# Residue swaps in a nanobody against an FkbM-domain methyltransferase

## The target surface and the starting binder

The binder covers a patch where helices, strands and loops of the target meet, and where apolar side chains lie close to charged ones. The target is a methyltransferase FkbM domain-containing protein from Pseudomonadota, and the binder is a nanobody. All structures and binding effects described here were computed, and none should be read as an experimental finding.

Target sequence: MFAGNLKPTSREIEVMGIKRKIFGYESDRYFGEIENHIANNTGLITEICCLKSPHVFLDIGANIGGTSLLAAASGAKIIAVEASPRNAELFRHTMKENNIEAELFQCAAGSGPSEVRFSETDFAAGSHVGREGEIAVQVRSIDSIVEDLDLHAVDLVKIDVEGYEAEVLRGAQRTLDHFKPVVVMEFNAYAIAMHTDESPRILADMVLDLAGEFEVDARGGMKVHNRETLESFMYQHMIHGCVNDLIWRPKN

Starting nanobody sequence: DVQLVESGGGLVQPGGSLRLSCAYSGSDVIIIAIDWYRQAPGKERELVAGIPVAGLSSADSTNYADSVKGRFTISRDSAKNTVYLQMNSLKPEDTAVYYCNALAVKGLKLLDYWGQGTQVTVSS

Predicted complex (target, then binder):
């Protein structure tokens, strides 16, 4: 519905006391409410707002650039990956308009060089990898991107790719092992089940293999889960909307 | 809203030590850093030391004013929501009111909050 018939526009937003312009489509409700979408992600906001120069932020599933704008305002170097051609174009305009130097890779993050089907949705944050996708996009691993850029640090990784997270982790093993960044990863059992052949339980197991535990934002503060409490987490996740952000750090 | 409670000030001889505490709490905000400032009579408020209190990615990012490096140590106890300033080898020029400052985020806005202050007096 957005393609071809709509012109991007900009909105002024304030992030960390800095005025920025962000580009999006006028009819996209995600764009129209982007301050709320960013602000509601308390765990991610906390980690981003603690960044400073010369911290390095990997924005995997960068979308139209809202979280990257916030990280740049905190002084971080931005490395972004976005598979949607539509969202990537908006991201580039946003970074250029604000004079932010960011590296953008227009591809899906995954386990190897390959090609996958991808859906661009009317709600910009809903775009995803899936067998029924209308376009093909290239896949690159985080490890290959980090190597190509010869990065000496990775401090925070955001992973929000609407169900393709297990493949992202498979392609990030060397990066995670070497830099041991903090990872904020969307865990969305609905998107995993609907858009992939992956099991949500397998993704949770991968995180526990890497980190031994993870945190979720709960009403009384951050709540920690491990292998022994995983069943309780999965139950609470499923009955409370199937979306959580997991915060974790590789241990070994 | 944010509450800051400083404690641990007092009178001490030159060369002595004190430990300041800042207990912090907030609702509807994310407190990301606690800084200690001081203000001597007739002088401007100056930064002494700062420490991040949120986020795993910044856990080791403490900073100090040049005048206190090697003598003062800032630390945190996240379980108690408390930041400490250990002040060693105190000098008369360290005499000031010491203030706790919280840097916080509400939504996407950056806000400052100040404590009431605690007096530190270094005299023989």
């Amino acid at each position: 519905m957005f393609a071809g018939n709509l012109k991007p526009t900009s909105r002024e937003i304030e992030v960390m006391g800095i005025k920025r312009k962000i580009f999006g489509y006028e009819s996209d409700r995600y764009f129209g409410e982007i301050e709320n979408h960013i602000a509601n992600n308390t765990g991610l906001i906390t980690e981003i707002c603690c960044l400073k120069s010369p911290h390095v932020f990997l924005d995997i599933g960068a979308n139209i650039g809202g979280t990257s704008l916030l990280a740049a305002a905190s002084g971080a170097k931005i490395i972004a990956v976005e598979a949607s051609p539509r969202n990537a174009e908006l991201f580039r305009h946003t970074m250029k308009e604000n004079n932010i130097e960011a590296e953008l890779f227009q591809c899906a993050a995954g386990s190897g060089p390959s090609e996958v089907r991808f859906s661009e949705t009317d709600f910009a944050a809903g775009s995803h990898v899936g067998r029924e996708g209308e376009i093909a996009v290239q896949v690159r691993s985080i490890d290959s991107i980090v190597e190509d850029l010869d990065l000496h640090a990775v401090d925070l990784v955001k992973i929000d790719v609407e169900g393709y997270e297990a493949e992202v982790l498979r392609g990030a093993q060397r990066t995670l092992d070497h830099f041991k960044p903090v990872v904020v990863m969307e865990f969305n059992a609905y998107a995993i089940a609907m858009h992939t052949d992956e099991s949500p339980r397998i993704l949770a197991d991968m995180v526990l293999d890497l980190a031994g535990e993870f945190e979720v934002d709960a009403r009384g503060g951050m709540k920690v889960h491990n292998r022994e409490t995983l069943e309780s987490f999965m139950y609470q996740h499923m009955i409370h909307g199937c979306v959580n952000d997991l915060i974790w750090r590789p241990k070994n | 809203d944010v509450q800051l409670v400083e404690s641990g000030g007092g009178l001490v001889q030159p060369g002595g030590s004190l430990r300041l505490s800042c207990a912090y709490s907030g609702s509807d905000v994310i407190i990301i850093a606690i800084d200690w400032y001081r203000q001597a009579p007739g002088k401007e408020r100056e930064l002494v030391a700062g420490i991040p209190v949120a986020g795993l990615s910044s856990a080791d990012s403490t900073n100090y004013a040049d005048s206190v490096k090697g003598r003062f140590t800032i630390s945190r106890d996240s379980a108690k929501n408390t930041v400490y300033l250990q002040m060693n080898s105190l000098k008369p020029e360290d005499t000031a009111v010491y203030y706790c400052n919280a840097l916080a985020v509400k939504g996407l806005k950056l806000l400052d909050y100040w404590g009431q202050g605690t007096q530190v007096t270094v005299s023989s």

Both chains are numbered sequentially from the first residue shown, not by an antibody scheme.

On the target, the patch includes helix residues Glu35, Ile38, Ala39, Thr42, Ile45, Thr46, Glu47, Cys49, Cys50 and Leu70. Strands supply Glu14, Val15, Leu156, Val182, Glu215, Met222 and Ile247, and loops supply Met16, Gly17, Leu51, Lys52, His55, Asp155 and Arg249.

In the starting model, the binder's CDR1 placed Ile30 on Thr42 and Thr46, and Ile32 on Cys49. In CDR2, Leu56 and Ser57 both made backbone hydrogen bonds to Glu47. In CDR3, Leu108 sat among Val15, Glu35, Ile38 and Ala39 and paired with Met16, backbone to backbone. Val105 rested on Cys49, and Leu110 on Met16.

Each mutant below was built on the current lead, the best design up to that point.

## Gly55 to Ile

Gly55, in CDR2, made only slight contact with the target's Thr46, Glu47 and Cys50. The swap to Ile was predicted to destabilize the complex, so the starting design remained the current lead. Ile55 leaned on Glu215, and Ser57 gained a backbone hydrogen bond to Arg249, but Ile32 lost Cys49 and Leu56 lost Val182. A likely reason is that the bulky apolar side chain gained a charged neighbor while apolar contacts nearby were lost.

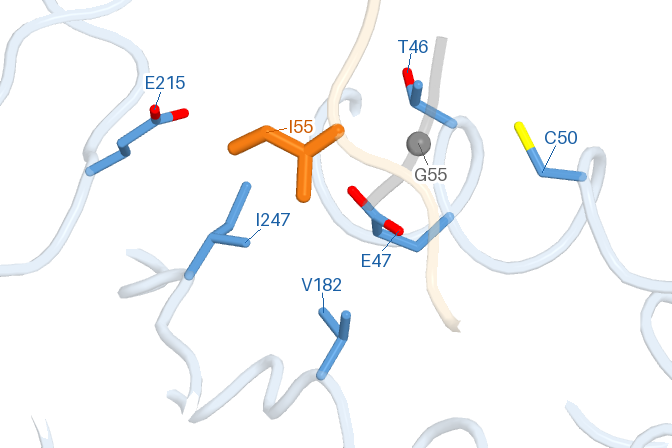
Gly55 to Ile, with the old side chain in gray, the new one in orange, and target residues Thr46, Glu47, Cys50, Val182, Glu215 and Ile247 in blue. Each close-up shows one of several predicted models, with close polar atoms joined by dashes; the text follows the consensus of the predictions, so the two can differ.

## Ser57 to Pro

Ser57, also in CDR2, held Glu47 through a backbone hydrogen bond and rested on Val182. Replacing it with Pro was predicted to be harmful, and Ser57 was kept. Pro57 had neither contact and only grazed Arg249; that loss probably accounts for the result.

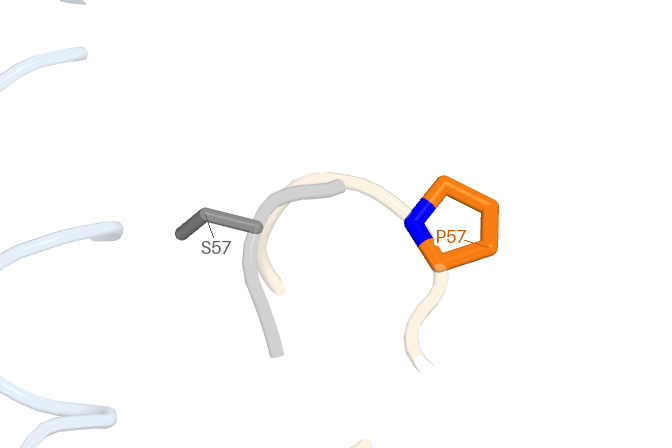
Ser57 to Pro, with the old binder laid onto the new pose; no target residue is close enough to be drawn.

## Gly107 to Pro

Gly107, in CDR3, lay lightly against Ala39. With Pro in its place, the complex was predicted to be less stable, and the current lead did not change. Pro107 made firmer contact with Ala39, but the neighboring Leu108 lost its own contact there. The rigidity of proline may have disturbed how this part of the loop fits.

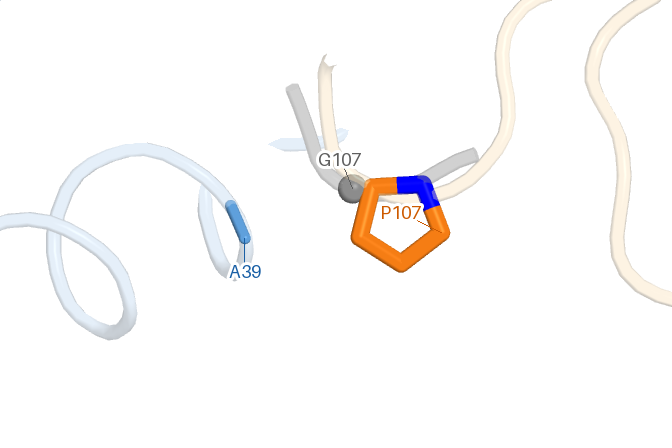
Gly107 to Pro beside the target's Ala39.

## Ser58 to Arg with Leu110 to Asn

This mutant carried two swaps. Ser58, in CDR2, touched Cys50, and Leu110, in CDR3, touched Met16. Together the swaps were predicted to be harmless, with stability about level, and neither was carried forward. Arg58 moved its contact to His55, while Asn110 stayed on Met16. One contact exchanged and one retained fits a small net effect, though the pair cannot show what each swap did alone.

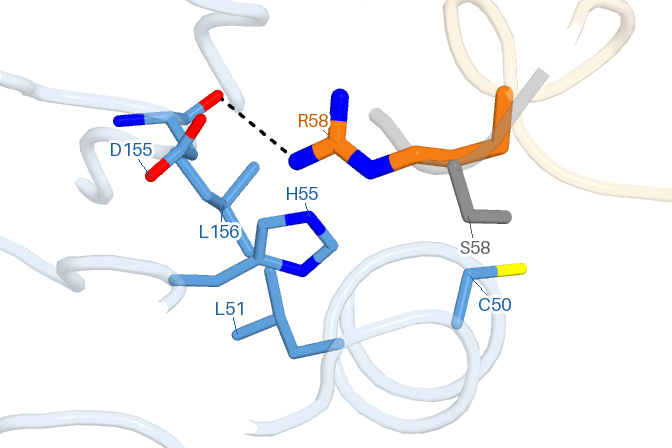
Ser58 to Arg, near target residues Cys50, Leu51, His55, Asp155 and Leu156.

## Leu56 to Lys

Leu56 made a backbone hydrogen bond to Glu47 and packed against Val182 and Ile247. Lys at this CDR2 position was predicted to stabilize the complex, and Lys56 was carried forward in a new current lead. It kept all the old contacts and added a salt bridge with Glu215, packing on Glu47 and a backbone hydrogen bond to Arg249; Ser57 lost its packing on Val182. The benefit probably came from a positive charge facing an acidic residue, on a chain long and aliphatic enough to keep its apolar neighbors.

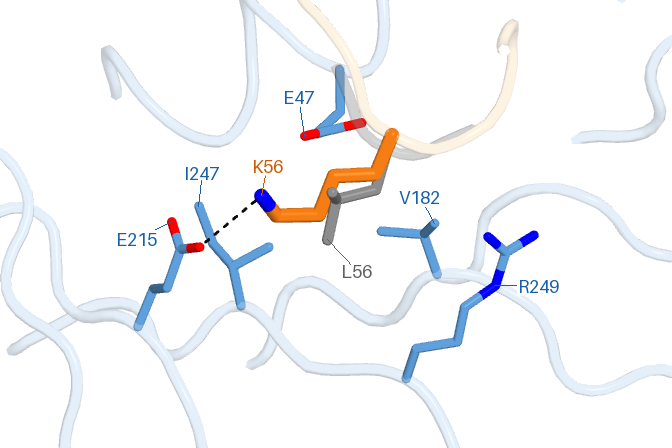
Leu56 to Lys, with target residues Glu47, Val182, Glu215, Ile247 and Arg249.

## Gly55 to Ser with Leu108 to Val

Gly55 still made only faint contact with Thr46, Glu47 and Cys50. Leu108 was buried among Val15, Glu35, Ile38, Ala39 and Leu70, with its backbone paired to that of Met16. The double swap was predicted to destabilize the complex strongly, and both original residues stayed. The model could not place the mutant reliably, so there are no new contacts to interpret. Val is shorter than Leu and may have filled the CDR3 site less well, but the two swaps were not separated.

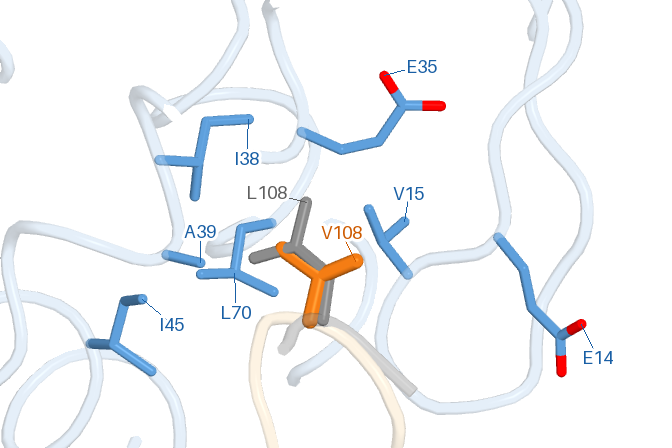
Leu108 to Val, with target residues Glu14, Val15, Glu35, Ile38, Ala39, Ile45 and Leu70.

## Ser57 to Ile

In the current lead, Ser57 only skimmed Glu47, Leu51, His55, Asp155, Val182 and Arg249. Ile here was predicted to be helpful, and Ile57 joined Lys56 in the new current lead. It packed on Glu47, Leu51, Leu156 and Val182 and made a backbone hydrogen bond to Glu47, although Lys56 lost its packing on Glu47 and its backbone bond to Arg249. A larger apolar side chain beside leucine and valine is the likely source of the gain.

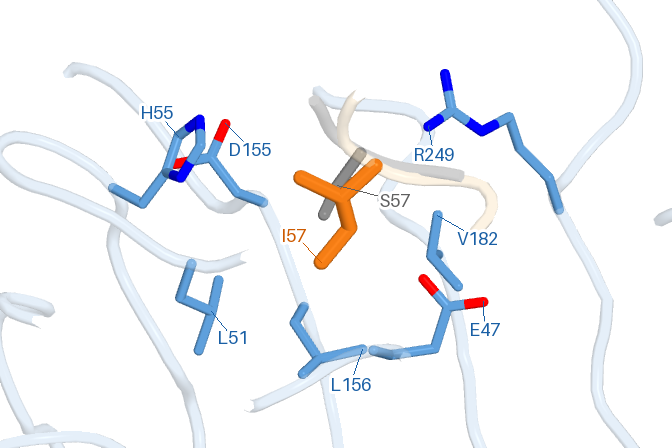
Ser57 to Ile, with target residues Glu47, Leu51, His55, Asp155, Leu156, Val182 and Arg249.

## Ile30 to Leu

Ile30, in CDR1, packed on Thr42. Its swap to Leu was predicted to be harmful, and Ile30 was retained. Leu30 packed on Thr46 instead. The two residues are equally apolar and similar in size, so a difference in shape may matter, but the contacts alone do not explain the drop.

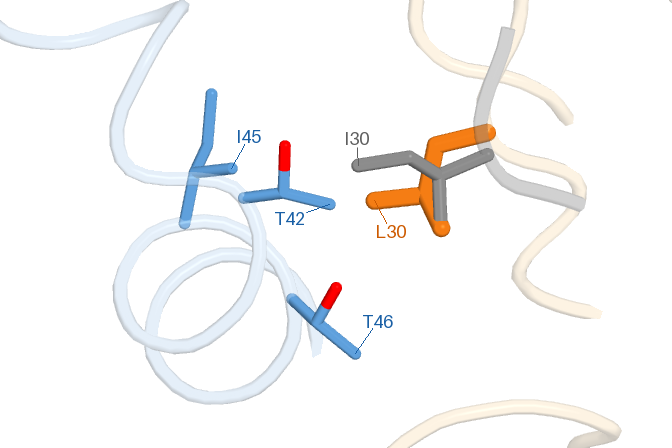
Ile30 to Leu, with target residues Thr42, Ile45 and Thr46.

## Leu103 to Arg

Leu103, in CDR3, had no steady contact with the target. Arg at this position was predicted to be harmless, leaving stability about the same, and the swap was not adopted. Arg103 found no steady contact either, which fits the small effect.

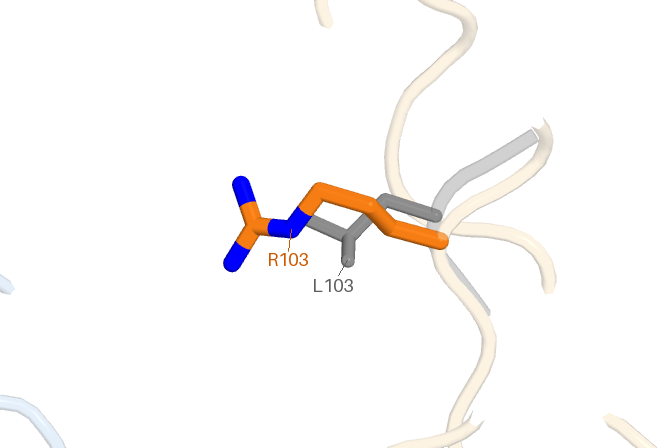
Leu103 to Arg; no target residue is close enough to be drawn.

## Lys56 to Arg with Leu103 to Arg

Lys56 bridged to Glu215, packed on Val182, Glu215 and Ile247, and held Glu47 through its backbone. Leu103 again touched nothing steadily. The pair was predicted to stabilize the complex, and both arginines entered the new current lead. Arg56 formed salt bridges with both Glu47 and Glu215 while keeping the backbone bond and the contacts with Val182 and Ile247. Elsewhere, Ile30 gained Ile45, Ile57 exchanged Glu47 and Leu51 for His55, and Ser61 formed a hydrogen bond to Lys52. Arg103 remained free of contacts. Since that swap alone had changed little in the same lead, the gain probably came mostly from Arg56 and its second acidic partner.

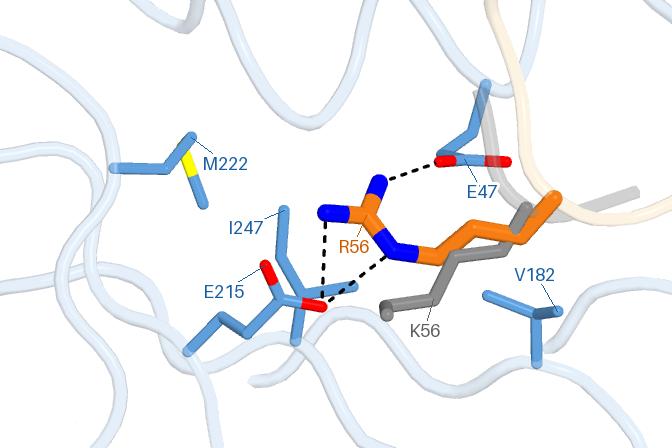
Lys56 to Arg, with target residues Glu47, Val182, Glu215, Met222 and Ile247.

## Asp28 to Asn

Asp28, in CDR1, had no steady target contact. Its swap to Asn was predicted to make little difference, and Asp28 stayed for the time being. Asn28 also stood clear of the target, while Leu108 gained contact with Leu70. Removing a charge this far from the interface would be expected to matter little.

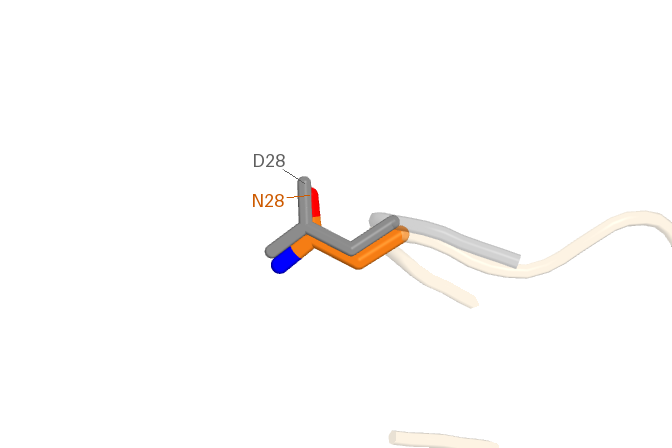
Asp28 to Asn; no target residue is close enough to be drawn.

## Lys106 to Arg

Lys106, in CDR3, likewise lacked steady contact. Arg was predicted to be harmless here, with no clear gain, and the current lead was unchanged. Arg106 made no steady contact, and the positive charge was preserved, so a near-neutral result is unsurprising.

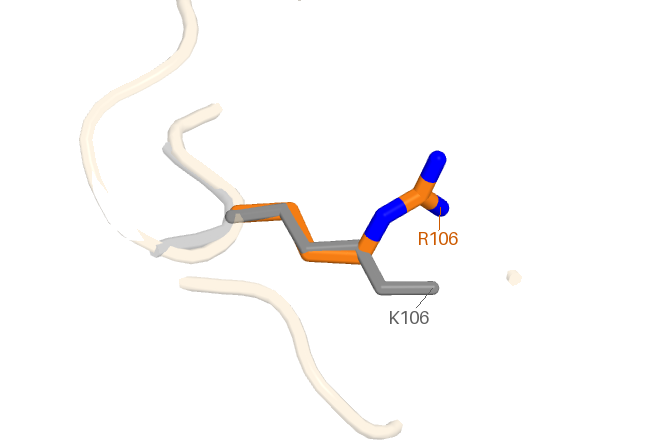
Lys106 to Arg; no target residue is close enough to be drawn.

## Gly55 to Val with Arg56 to Lys

Gly55 lay lightly against Thr46, Glu47 and Cys50, next to Arg56 with its two salt bridges. Changing both was predicted to be strongly destabilizing, and neither swap was kept. The binder shifted on the target. Val55 packed on Glu47 and Ile247, while Lys56 kept only a backbone hydrogen bond, now to Glu215. Ile57 also turned to Glu215, and Ile30 lost Ile45 and Thr46. Loss of both salt bridges probably contributed, but the swaps cannot be judged separately.

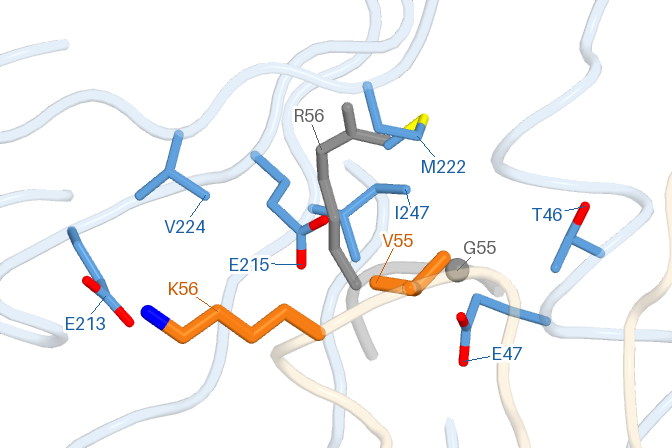
Gly55 to Val and Arg56 to Lys, with the old binder laid onto the new pose and target residues Thr46, Glu47, Glu213, Glu215, Met222, Val224 and Ile247.

## Asp28 to Asn, Ile32 to Leu, Ser58 to Gly and Lys106 to Arg

Four swaps came together. Ile32 packed on Cys49 and Cys50, and Ser58 brushed Cys50 and His55; Asp28 and Lys106 had no steady contact. The combination was predicted to be helpful, and all four swaps were carried into the new current lead. Yet contacts became fewer: Leu32 kept only Cys49, Gly58 touched nothing steadily, and Ser61 lost its bond to Lys52. The contacts therefore do not explain the gain. Asn28 and Arg106 had each changed little alone in the same lead, which points toward Leu32, Gly58 or a joint effect.

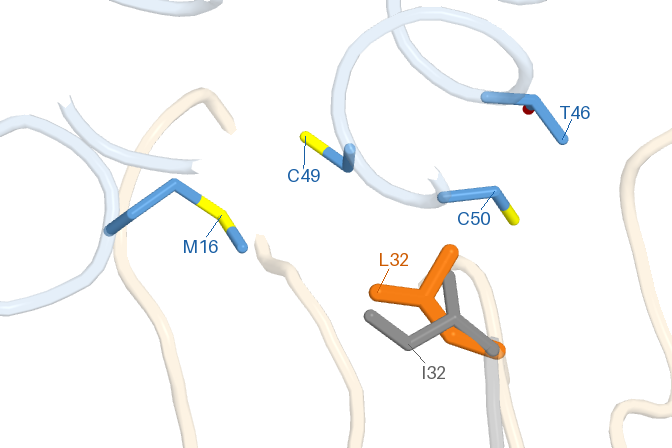
Ile32 to Leu, with target residues Met16, Thr46, Cys49 and Cys50.

## Leu32 to Met with Leu108 to Thr

Leu32 packed on Cys49, and Leu108 filled its site among Val15, Glu35, Ile38, Ala39 and Leu70. Together these swaps were predicted to destabilize the complex, and both leucines stayed. Met32 reached Cys49 and Cys50. Thr108 kept the backbone pairing with Met16 and gained a side-chain hydrogen bond to the backbone of Glu14, but lost Glu35, Ala39 and Leu70. A smaller, more polar residue in a largely apolar site is a plausible cause, though the pair leaves this unproven.

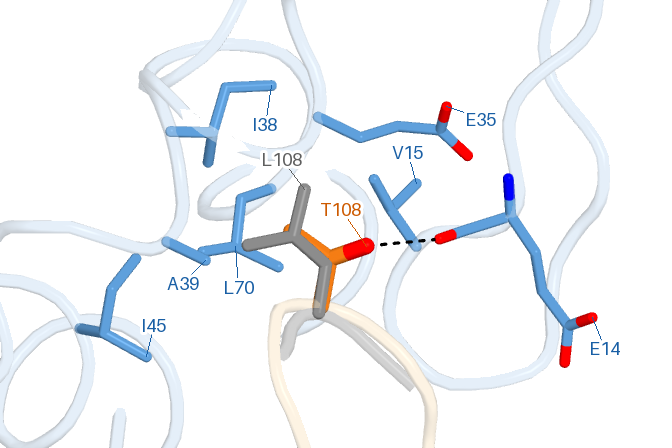
Leu108 to Thr, with target residues Glu14, Val15, Glu35, Ile38, Ala39, Ile45 and Leu70.

## Val105 to Ile

Val105, in CDR3, packed on Met16 and Cys49. Ile was predicted to be harmless, with stability about equal, and Val105 was retained. Ile105 kept Cys49 and exchanged Met16 for Ile45. One apolar contact replaced another, which fits the result.

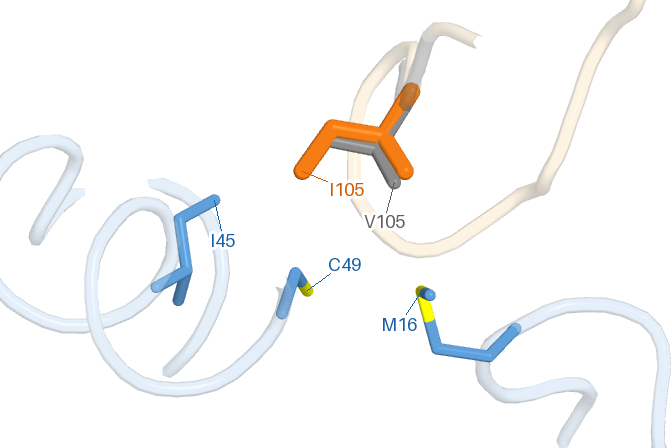
Val105 to Ile, with target residues Met16, Ile45 and Cys49.

## Arg56 to Lys with Ile57 to Arg

Arg56 bridged to Glu47 and Glu215, and Ile57 packed on His55, Asp155, Leu156 and Val182. The double swap was predicted to be harmful, and the current lead stood. Lys56 kept the bridge to Glu215 but not the one to Glu47, and added Trp248. Arg57 gained a salt bridge with Asp155 and hydrogen bonds to His55 and the backbone of Asp155, but lost Leu156 and Val182 and came close to the like-charged Arg249. The new bridge apparently did not repay these combined losses.

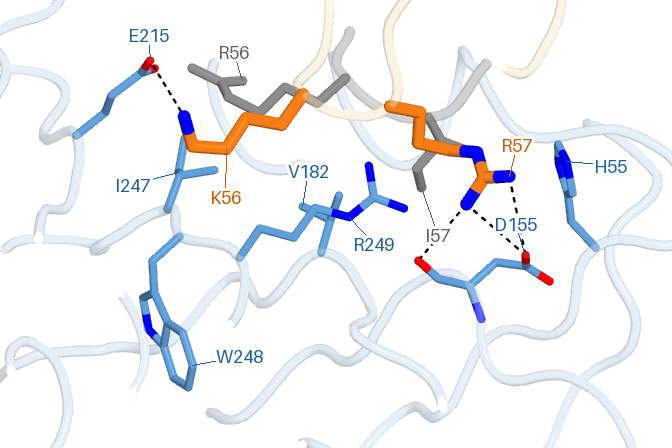
Arg56 to Lys and Ile57 to Arg, with target residues His55, Asp155, Val182, Glu215, Ile247, Trp248 and Arg249.

## The best design

The best design was the four-swap mutant, which also carried Arg56, Ile57 and Arg103. It was predicted to be far more stable in complex than the starting design, with a confidently modelled interface.

Final nanobody sequence: DVQLVESGGGLVQPGGSLRLSCAYSGSNVIILAIDWYRQAPGKERELVAGIPVAGRIGADSTNYADSVKGRFTISRDSAKNTVYLQMNSLKPEDTAVYYCNARAVRGLKLLDYWGQGTQVTVSS

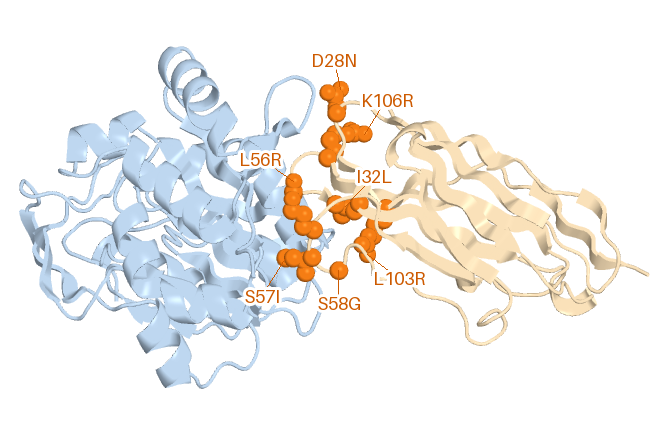
The whole final complex, with the target in pale blue, the binder in pale orange, and side chains that differ from the start as orange spheres.

## What this target wants from a binder

The predictions favor a long, positively charged side chain at position 56, where it can meet Glu215 and, as Arg, Glu47 too, while still packing on Val182 and Ile247. Lys improved on Leu, and Arg probably improved on Lys. Beside it, position 57 favors an apolar side chain: Ile outdid Ser, Pro was harmful, and Arg fared poorly in a pair.

Position 108 appears to need Leu for its mostly apolar site; Val and Thr both appeared in weaker mutants, though never alone. Ile is favored over Leu at position 30. Position 32 accepts Leu, and position 105 takes Val or Ile about equally.

Gly is the safest choice at positions 55 and 107. Ile55 and Pro107 were each harmful alone, while Ser55 and Val55 appeared only in pairs that fared far worse. Positions 28, 103 and 106 lie away from the target and tolerated their swaps with little effect. The main things to avoid are bulk at position 55, proline at 57 or 107, and the loss of positive charge at 56.